Client: How does a nanobody grip a site made largely of loops, where greasy isoleucines and prolines sit among lysine and arginines? The target is a DUF4046 domain-containing protein from Bacillus.

Target sequence: MQIKAITIEEIYQEILDGKRIRFPPNTWKLDKNNEMAKRVTRYLVTNILNWNEEEIKQNWNNALIAKYRLRGVLKHKYENSPYGMINDLYPNRFKEWEFKMTPLNFWTKKKPYNY

Starting nanobody: QVQLVESGGGLVQPGGSLRLSCAASGSDFSDSNYGWYRQAPGKQRELVAHISSNGFTNYADSVKGRFTISRDNAKNTVYLQMNSLKPEDTAVYYCNEGVYEFDRGTVFFGPKEDSWGQGTQVTVSS

Here is the predicted structure of the unmutated complex.
């Protein structure tokens, strides 16, 4: 029995090229230790964008991640936190306040709703 | 258990077309993934194409561009449309329920159970 193998980066590139609509079912649910999530994030940052640390701090946000078809990773693995996603890839390289915009979620969480 | 019945095979000239069907029963079809396989005499069974519950598809390089896998959840049926058939496509074709496995960033597709139906014979000959 032959098993057809394809890497997560190959699938992701095909999605970016418009040749494929989506990842296999349960990809992120079955992704142990965020290994696949980190691989597609690294692929985006280094192979697609080729960004240095300053470019990451200036441009890494929800809109960019959605534009590059990784909304699912962000939602399922990182609780919609771009900081969480990049910090998992590059631990201790960035502080959240170093990113160009303070996320609205950050201020909402720190200032409790009163009534 | 899932019961799968393959049909649609036959004798066809090179360049011709056939549409194979795989009717499923006794399963939760819409949540399941399926693959088409083939086995020529004296050869190992090989994966030809697969389709997931969410519409993810992939193909063996030897059939890419000529074969199309599809599914109809209302009819609990998986199809393999085979165009531009060649003598090397001659084989018994099988369908089977499958699962995706993920290992070190590589995606694998394989049969859920190592049990196979009768298949359907496709013969491409002039």

Consultant: It has to cover the nonpolar side chains while satisfying the polar backbone between them. At the start, binder CDR2 lies against the target's Arg20 to Pro25 loop, while CDR3 hydrogen-bonds to the backbone of target Ile6 and Ile8. Numbering is sequential along each chain. All structures and binding changes here are computed, and none is confirmed by measurement.

Client: Taking that nanobody as the template, would Tyr34→Phe leave binding unaffected?

Consultant: Yes, essentially unaffected in the prediction, so the template stays. Binder Tyr34, in CDR1, has no steady target contact, which may make its hydroxyl dispensable. The variant's pose is uncertain, though.

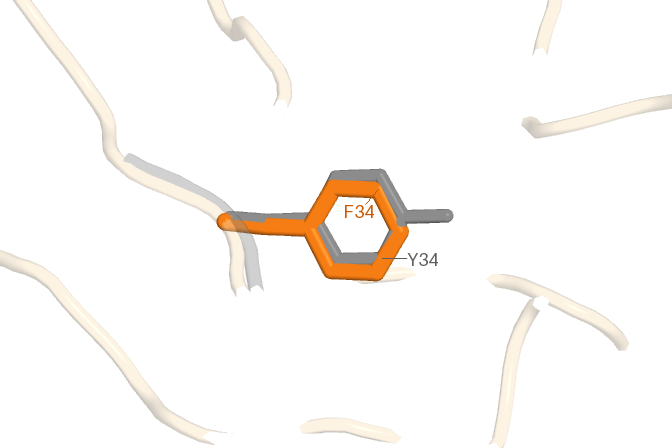
Tyr34→Phe, with the old side chain gray and the new one orange; target residues, blue in close-ups, are too distant to be drawn here. Here and below, any dashes link polar atoms that lie close in one sampled model; a bond that most other predictions lack is treated as absent in the text.

Client: Does Val107→Leu + Gly110→Ile reduce affinity?

Consultant: No, predicted affinity rises greatly, and this design becomes the template. In CDR3, Val107 hydrogen-bonds backbone to backbone with target Ile6 and packs against target Ile11 and Pro24. Leucine keeps all that and also reaches the Ile6 side chain. Binder Phe102 shifts too, gaining target Ile8 and Ile11 while leaving Leu30. Position 110 makes no steady contact before or after. Fuller nonpolar packing is a plausible reason, but this design cannot separate the mutations.

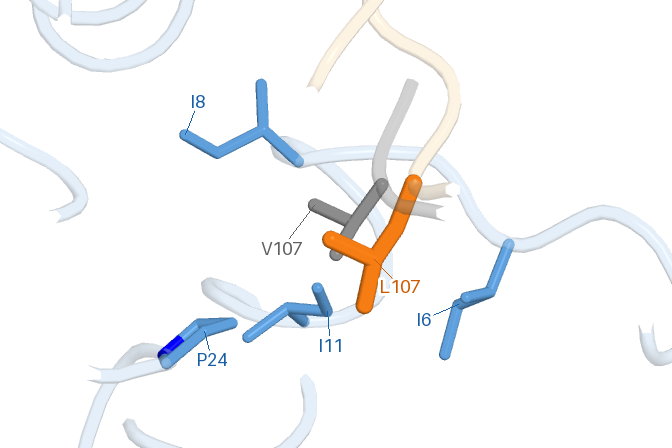
Val107→Leu with target Ile6, Ile8, Ile11 and Pro24.

Client: Asn33→Gly + Tyr59→Phe binds about as well as the template. True or false?

Consultant: False; it is predicted to bind far worse. Binder Asn33 in CDR1 only grazes target Pro25, and Tyr59 in CDR2 only grazes target Ile3. The variant has no reliable pose, and such faint contacts don't explain the loss.

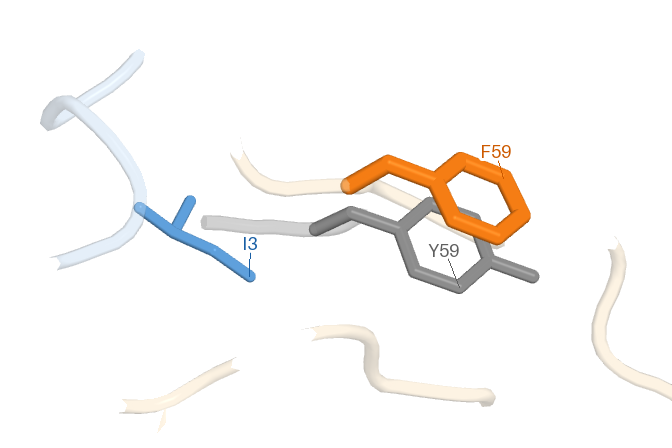
Tyr59→Phe with target Ile3.

Client: How does Asn58→Gly stack up against the template?

Consultant: Roughly level in the model, so it is not kept. Binder Asn58, in CDR2, brushes target Ile3, Lys4, Ile6 and Arg20. Glycine makes no steady contact, and binder His50 loses its packing on Ile3. The asparagine apparently contributes little.

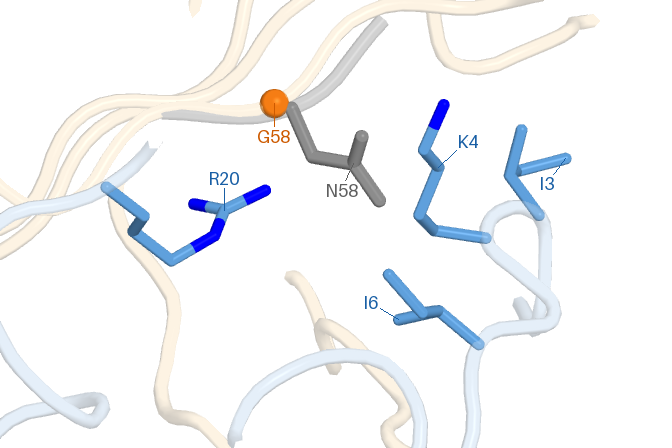
Asn58→Gly with target Ile3, Lys4, Ile6 and Arg20.

Client: Would Gly105→Ile + Phe108→Tyr leave binding as it is?

Consultant: No, predicted binding drops sharply. In the template's CDR3, Gly105 makes a backbone hydrogen bond with target Ile8, and Phe108 rests on target Gln2. The variant cannot be placed with confidence. A branched side chain might crowd that close backbone pairing, though the added hydroxyl at 108 could also be responsible.

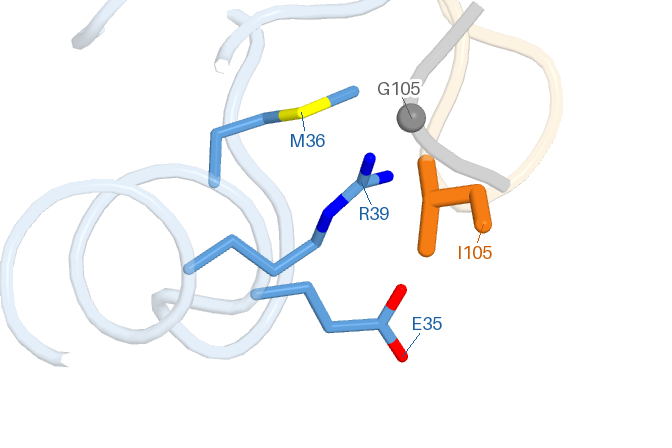
Gly105→Ile with target Glu35, Met36 and Arg39.

Client: Does Asn54→Ile weaken binding?

Consultant: Yes, the predicted loss is large. Binder Asn54, in CDR2, packs against target Arg22 and Pro25 and hydrogen-bonds to the backbone of target Phe23. Isoleucine is similar in size, but its side chain cannot make that bond. That may be why no dependable pose emerges.

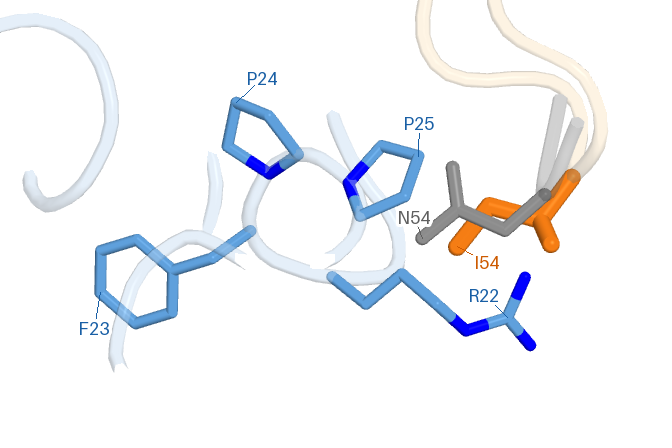
Asn54→Ile with target Arg22, Phe23, Pro24 and Pro25.

Client: Arg104→Asn + Leu107→Val and the template bind about equally. True or false?

Consultant: False; the variant is computed to bind much worse. Position 104, in CDR3, keeps its backbone hydrogen bond to target Arg39. Valine keeps the backbone pairing with target Ile6 but stops packing against it, and binder Phe102 slips off target Ile8 and back onto Leu30. This undoes packing that arrived with leucine, so I suspect position 107, although both mutations are in play.

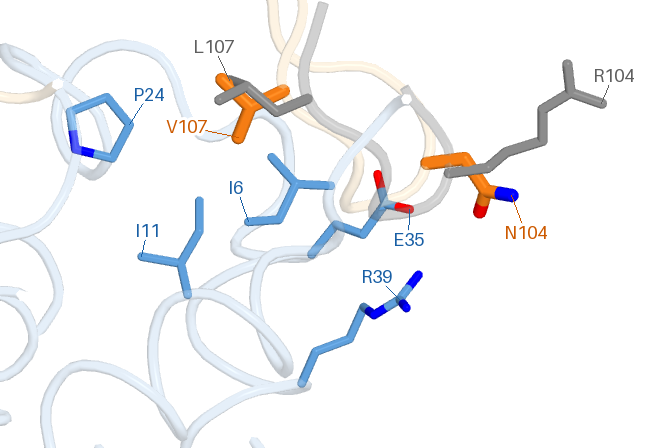
Arg104→Asn + Leu107→Val with target Ile6, Ile11, Pro24, Glu35 and Arg39.

Client: Where does Asn58→Gln stand against the template?

Consultant: Ahead of it in the prediction, and it becomes the new template. Where asparagine only skims the target, glutamine packs on target Ile3 and hydrogen-bonds to the backbone of target Lys4, although binder His50 loses contact with Ile3. The extra methylene probably brings the amide within reach. That fits the glycine result, since removing a side chain that falls short should cost little.

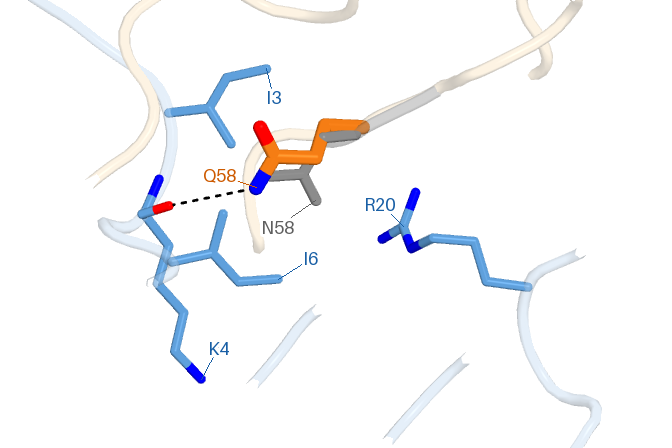
Asn58→Gln with target Ile3, Lys4, Ile6 and Arg20.

Client: Is it true that Arg104→Asn alone would leave binding unaffected?

Consultant: Yes, predicted binding is essentially unchanged, and the template keeps arginine. The backbone hydrogen bond to target Arg39 persists, and asparagine adds a side-chain bond to it without evident benefit. This points to Leu107→Val as the cause of the earlier loss, with the caveat that the template now carries Gln58.

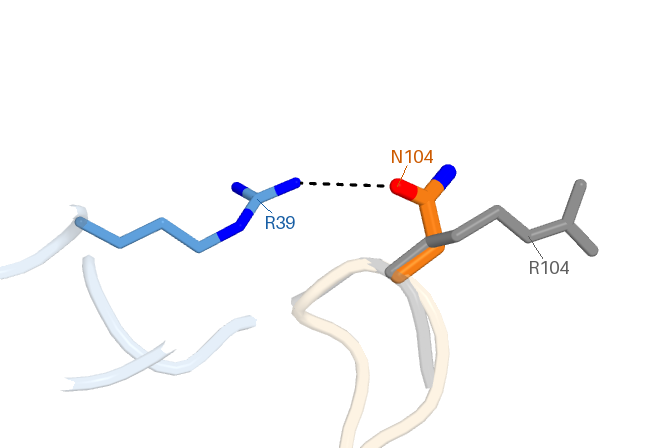
Arg104→Asn with target Arg39.

Client: Does Tyr100→Leu + Leu107→Glu lower affinity?

Consultant: Yes, modelled affinity falls steeply. Binder Tyr100, in CDR3, lies against target Pro24 and Pro25, while Leu107 sits among target Ile6, Ile11 and Pro24. The variant has no trustworthy pose. Burying a carboxylate there should be costly, and aromatic rings pack well on prolines, so either mutation could do the damage.

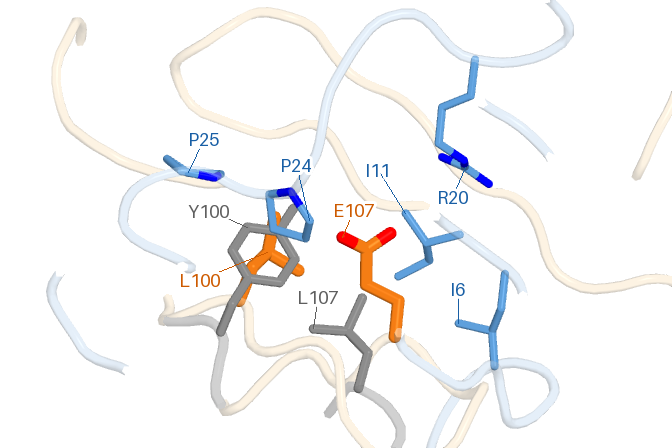
Tyr100→Leu + Leu107→Glu, laid onto the template's pose, with target Ile6, Ile11, Arg20, Pro24 and Pro25.

Client: Phe102→Met + Gly105→Met matches the template. True or false?

Consultant: False; predicted binding is far weaker, with no settled pose. Binder Phe102, in CDR3, fills a nonpolar patch of target Ile8, Ile11, Pro24, Thr27 and Met36, which flexible methionine may fill less well. Gly105, paired with the target's Ile8 backbone, again acquires a side chain. Both designs that replace this glycine fare badly, but neither isolates it.

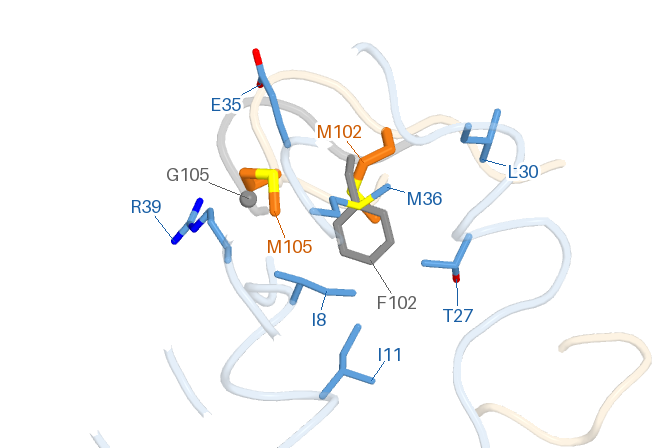
Phe102→Met + Gly105→Met with target Ile8, Ile11, Thr27, Leu30, Glu35, Met36 and Arg39.

Client: How does Asn33→Phe compare with the template?

Consultant: Behind it, by the prediction. The ring packs on target Pro25, which asparagine hardly reaches, but binder Phe102 and Leu107 both lose target Pro24. A gain at the edge seems to be paid for at the centre.

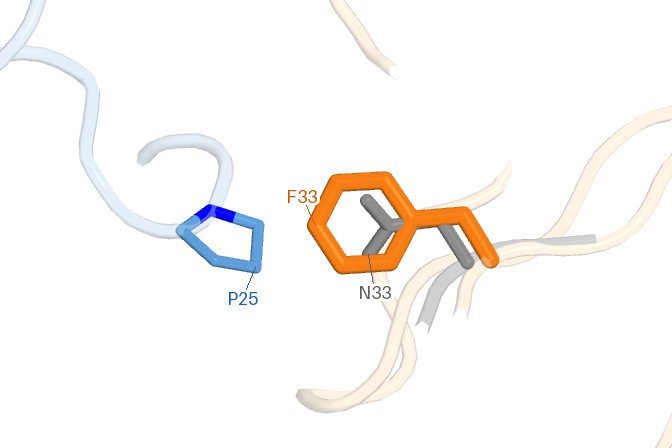
Asn33→Phe with target Pro25.

Client: Would Tyr100→Trp leave binding unchanged?

Consultant: Yes, it is predicted to be about the same, so tyrosine stays. Tryptophan keeps target Pro24 and Pro25 and extends to Asn26, Thr27 and Leu30. Meanwhile binder Phe102 loses target Thr27, and Leu107 loses target Ile11 and Pro24. The gains and losses appear to cancel.

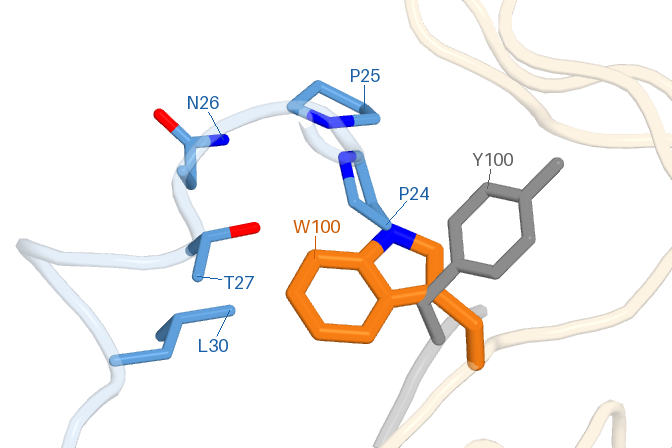
Tyr100→Trp with target Pro24, Pro25, Asn26, Thr27 and Leu30.

Client: Does Ser52→Gly reduce affinity?

Consultant: No, it raises predicted affinity, and the template takes it on. Binder Ser52, in CDR2, packs against target Pro25, whereas glycine makes only glancing contact. The contacts don't explain the gain. Glycine might let the loop settle more comfortably, but that is conjecture.

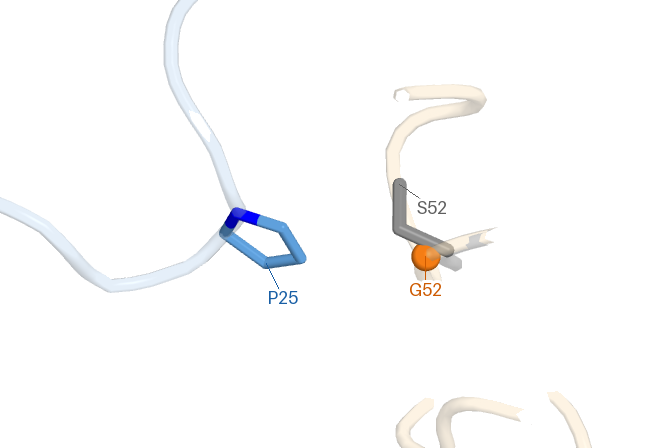
Ser52→Gly with target Pro25.

Client: Asn54→Trp binds about as well as the template. True or false?

Consultant: False; it is expected to bind far worse, and its pose is unresolved. In the template, Asn54 hydrogen-bonds to target Arg22 and Phe23 and packs on Arg22 and Pro25. With both isoleucine and tryptophan faring badly, I infer that this spot needs a compact polar group that can meet the target's backbone.

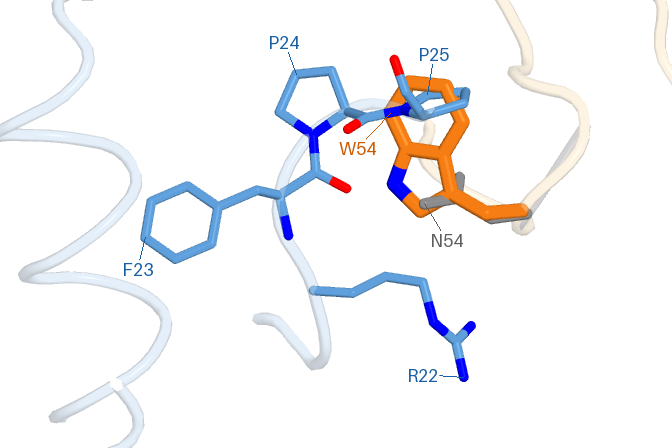
Asn54→Trp, laid onto the template's pose, with target Arg22, Phe23, Pro24 and Pro25.

Client: Which design comes out best overall?

Consultant: The one carrying Ser52→Gly + Asn58→Gln + Val107→Leu + Gly110→Ile. It is predicted to bind far better than the start, with a confidently modelled interface.

Final nanobody: QVQLVESGGGLVQPGGSLRLSCAASGSDFSDSNYGWYRQAPGKQRELVAHIGSNGFTQYADSVKGRFTISRDNAKNTVYLQMNSLKPEDTAVYYCNEGVYEFDRGTLFFIPKEDSWGQGTQVTVSS

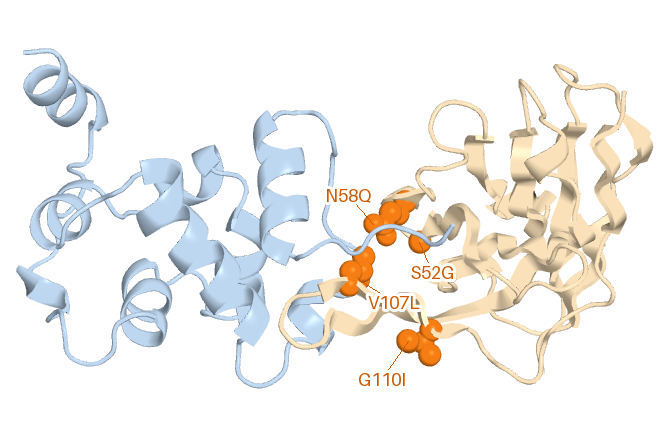
The final complex, target pale blue and binder pale orange, with side chains that differ from the start as orange spheres.

Client: So what does this target want from a binder?

Consultant: The predictions favor a nonpolar core held in place by hydrogen bonds to the target's backbone. In binder CDR3, that means leucine at 107 to reach target Ile6, Ile11 and Pro24, Phe102 on the neighboring patch, and an aromatic at 100 over the prolines. Gly105 and Leu107 supply the backbone pairing, while 104 accepts arginine or asparagine.

In binder CDR2, they favor glycine at 52, asparagine at 54 for the target's Phe23 backbone, and glutamine at 58 for its Lys4 backbone. Binder Phe56 packs on target Ile11, Arg20, Phe23 and Pro24, and binder Thr57 bonds to that arginine, though neither is varied here. Ile110 is carried along with no demonstrated role.

They argue against large nonpolar residues at binder position 54, phenylalanine at 33 and shortening 107. More tentatively, since the evidence comes from paired mutations, they discourage a charge at 107 or a bulky side chain at 105. Added contacts look worthwhile only when the core packing survives them.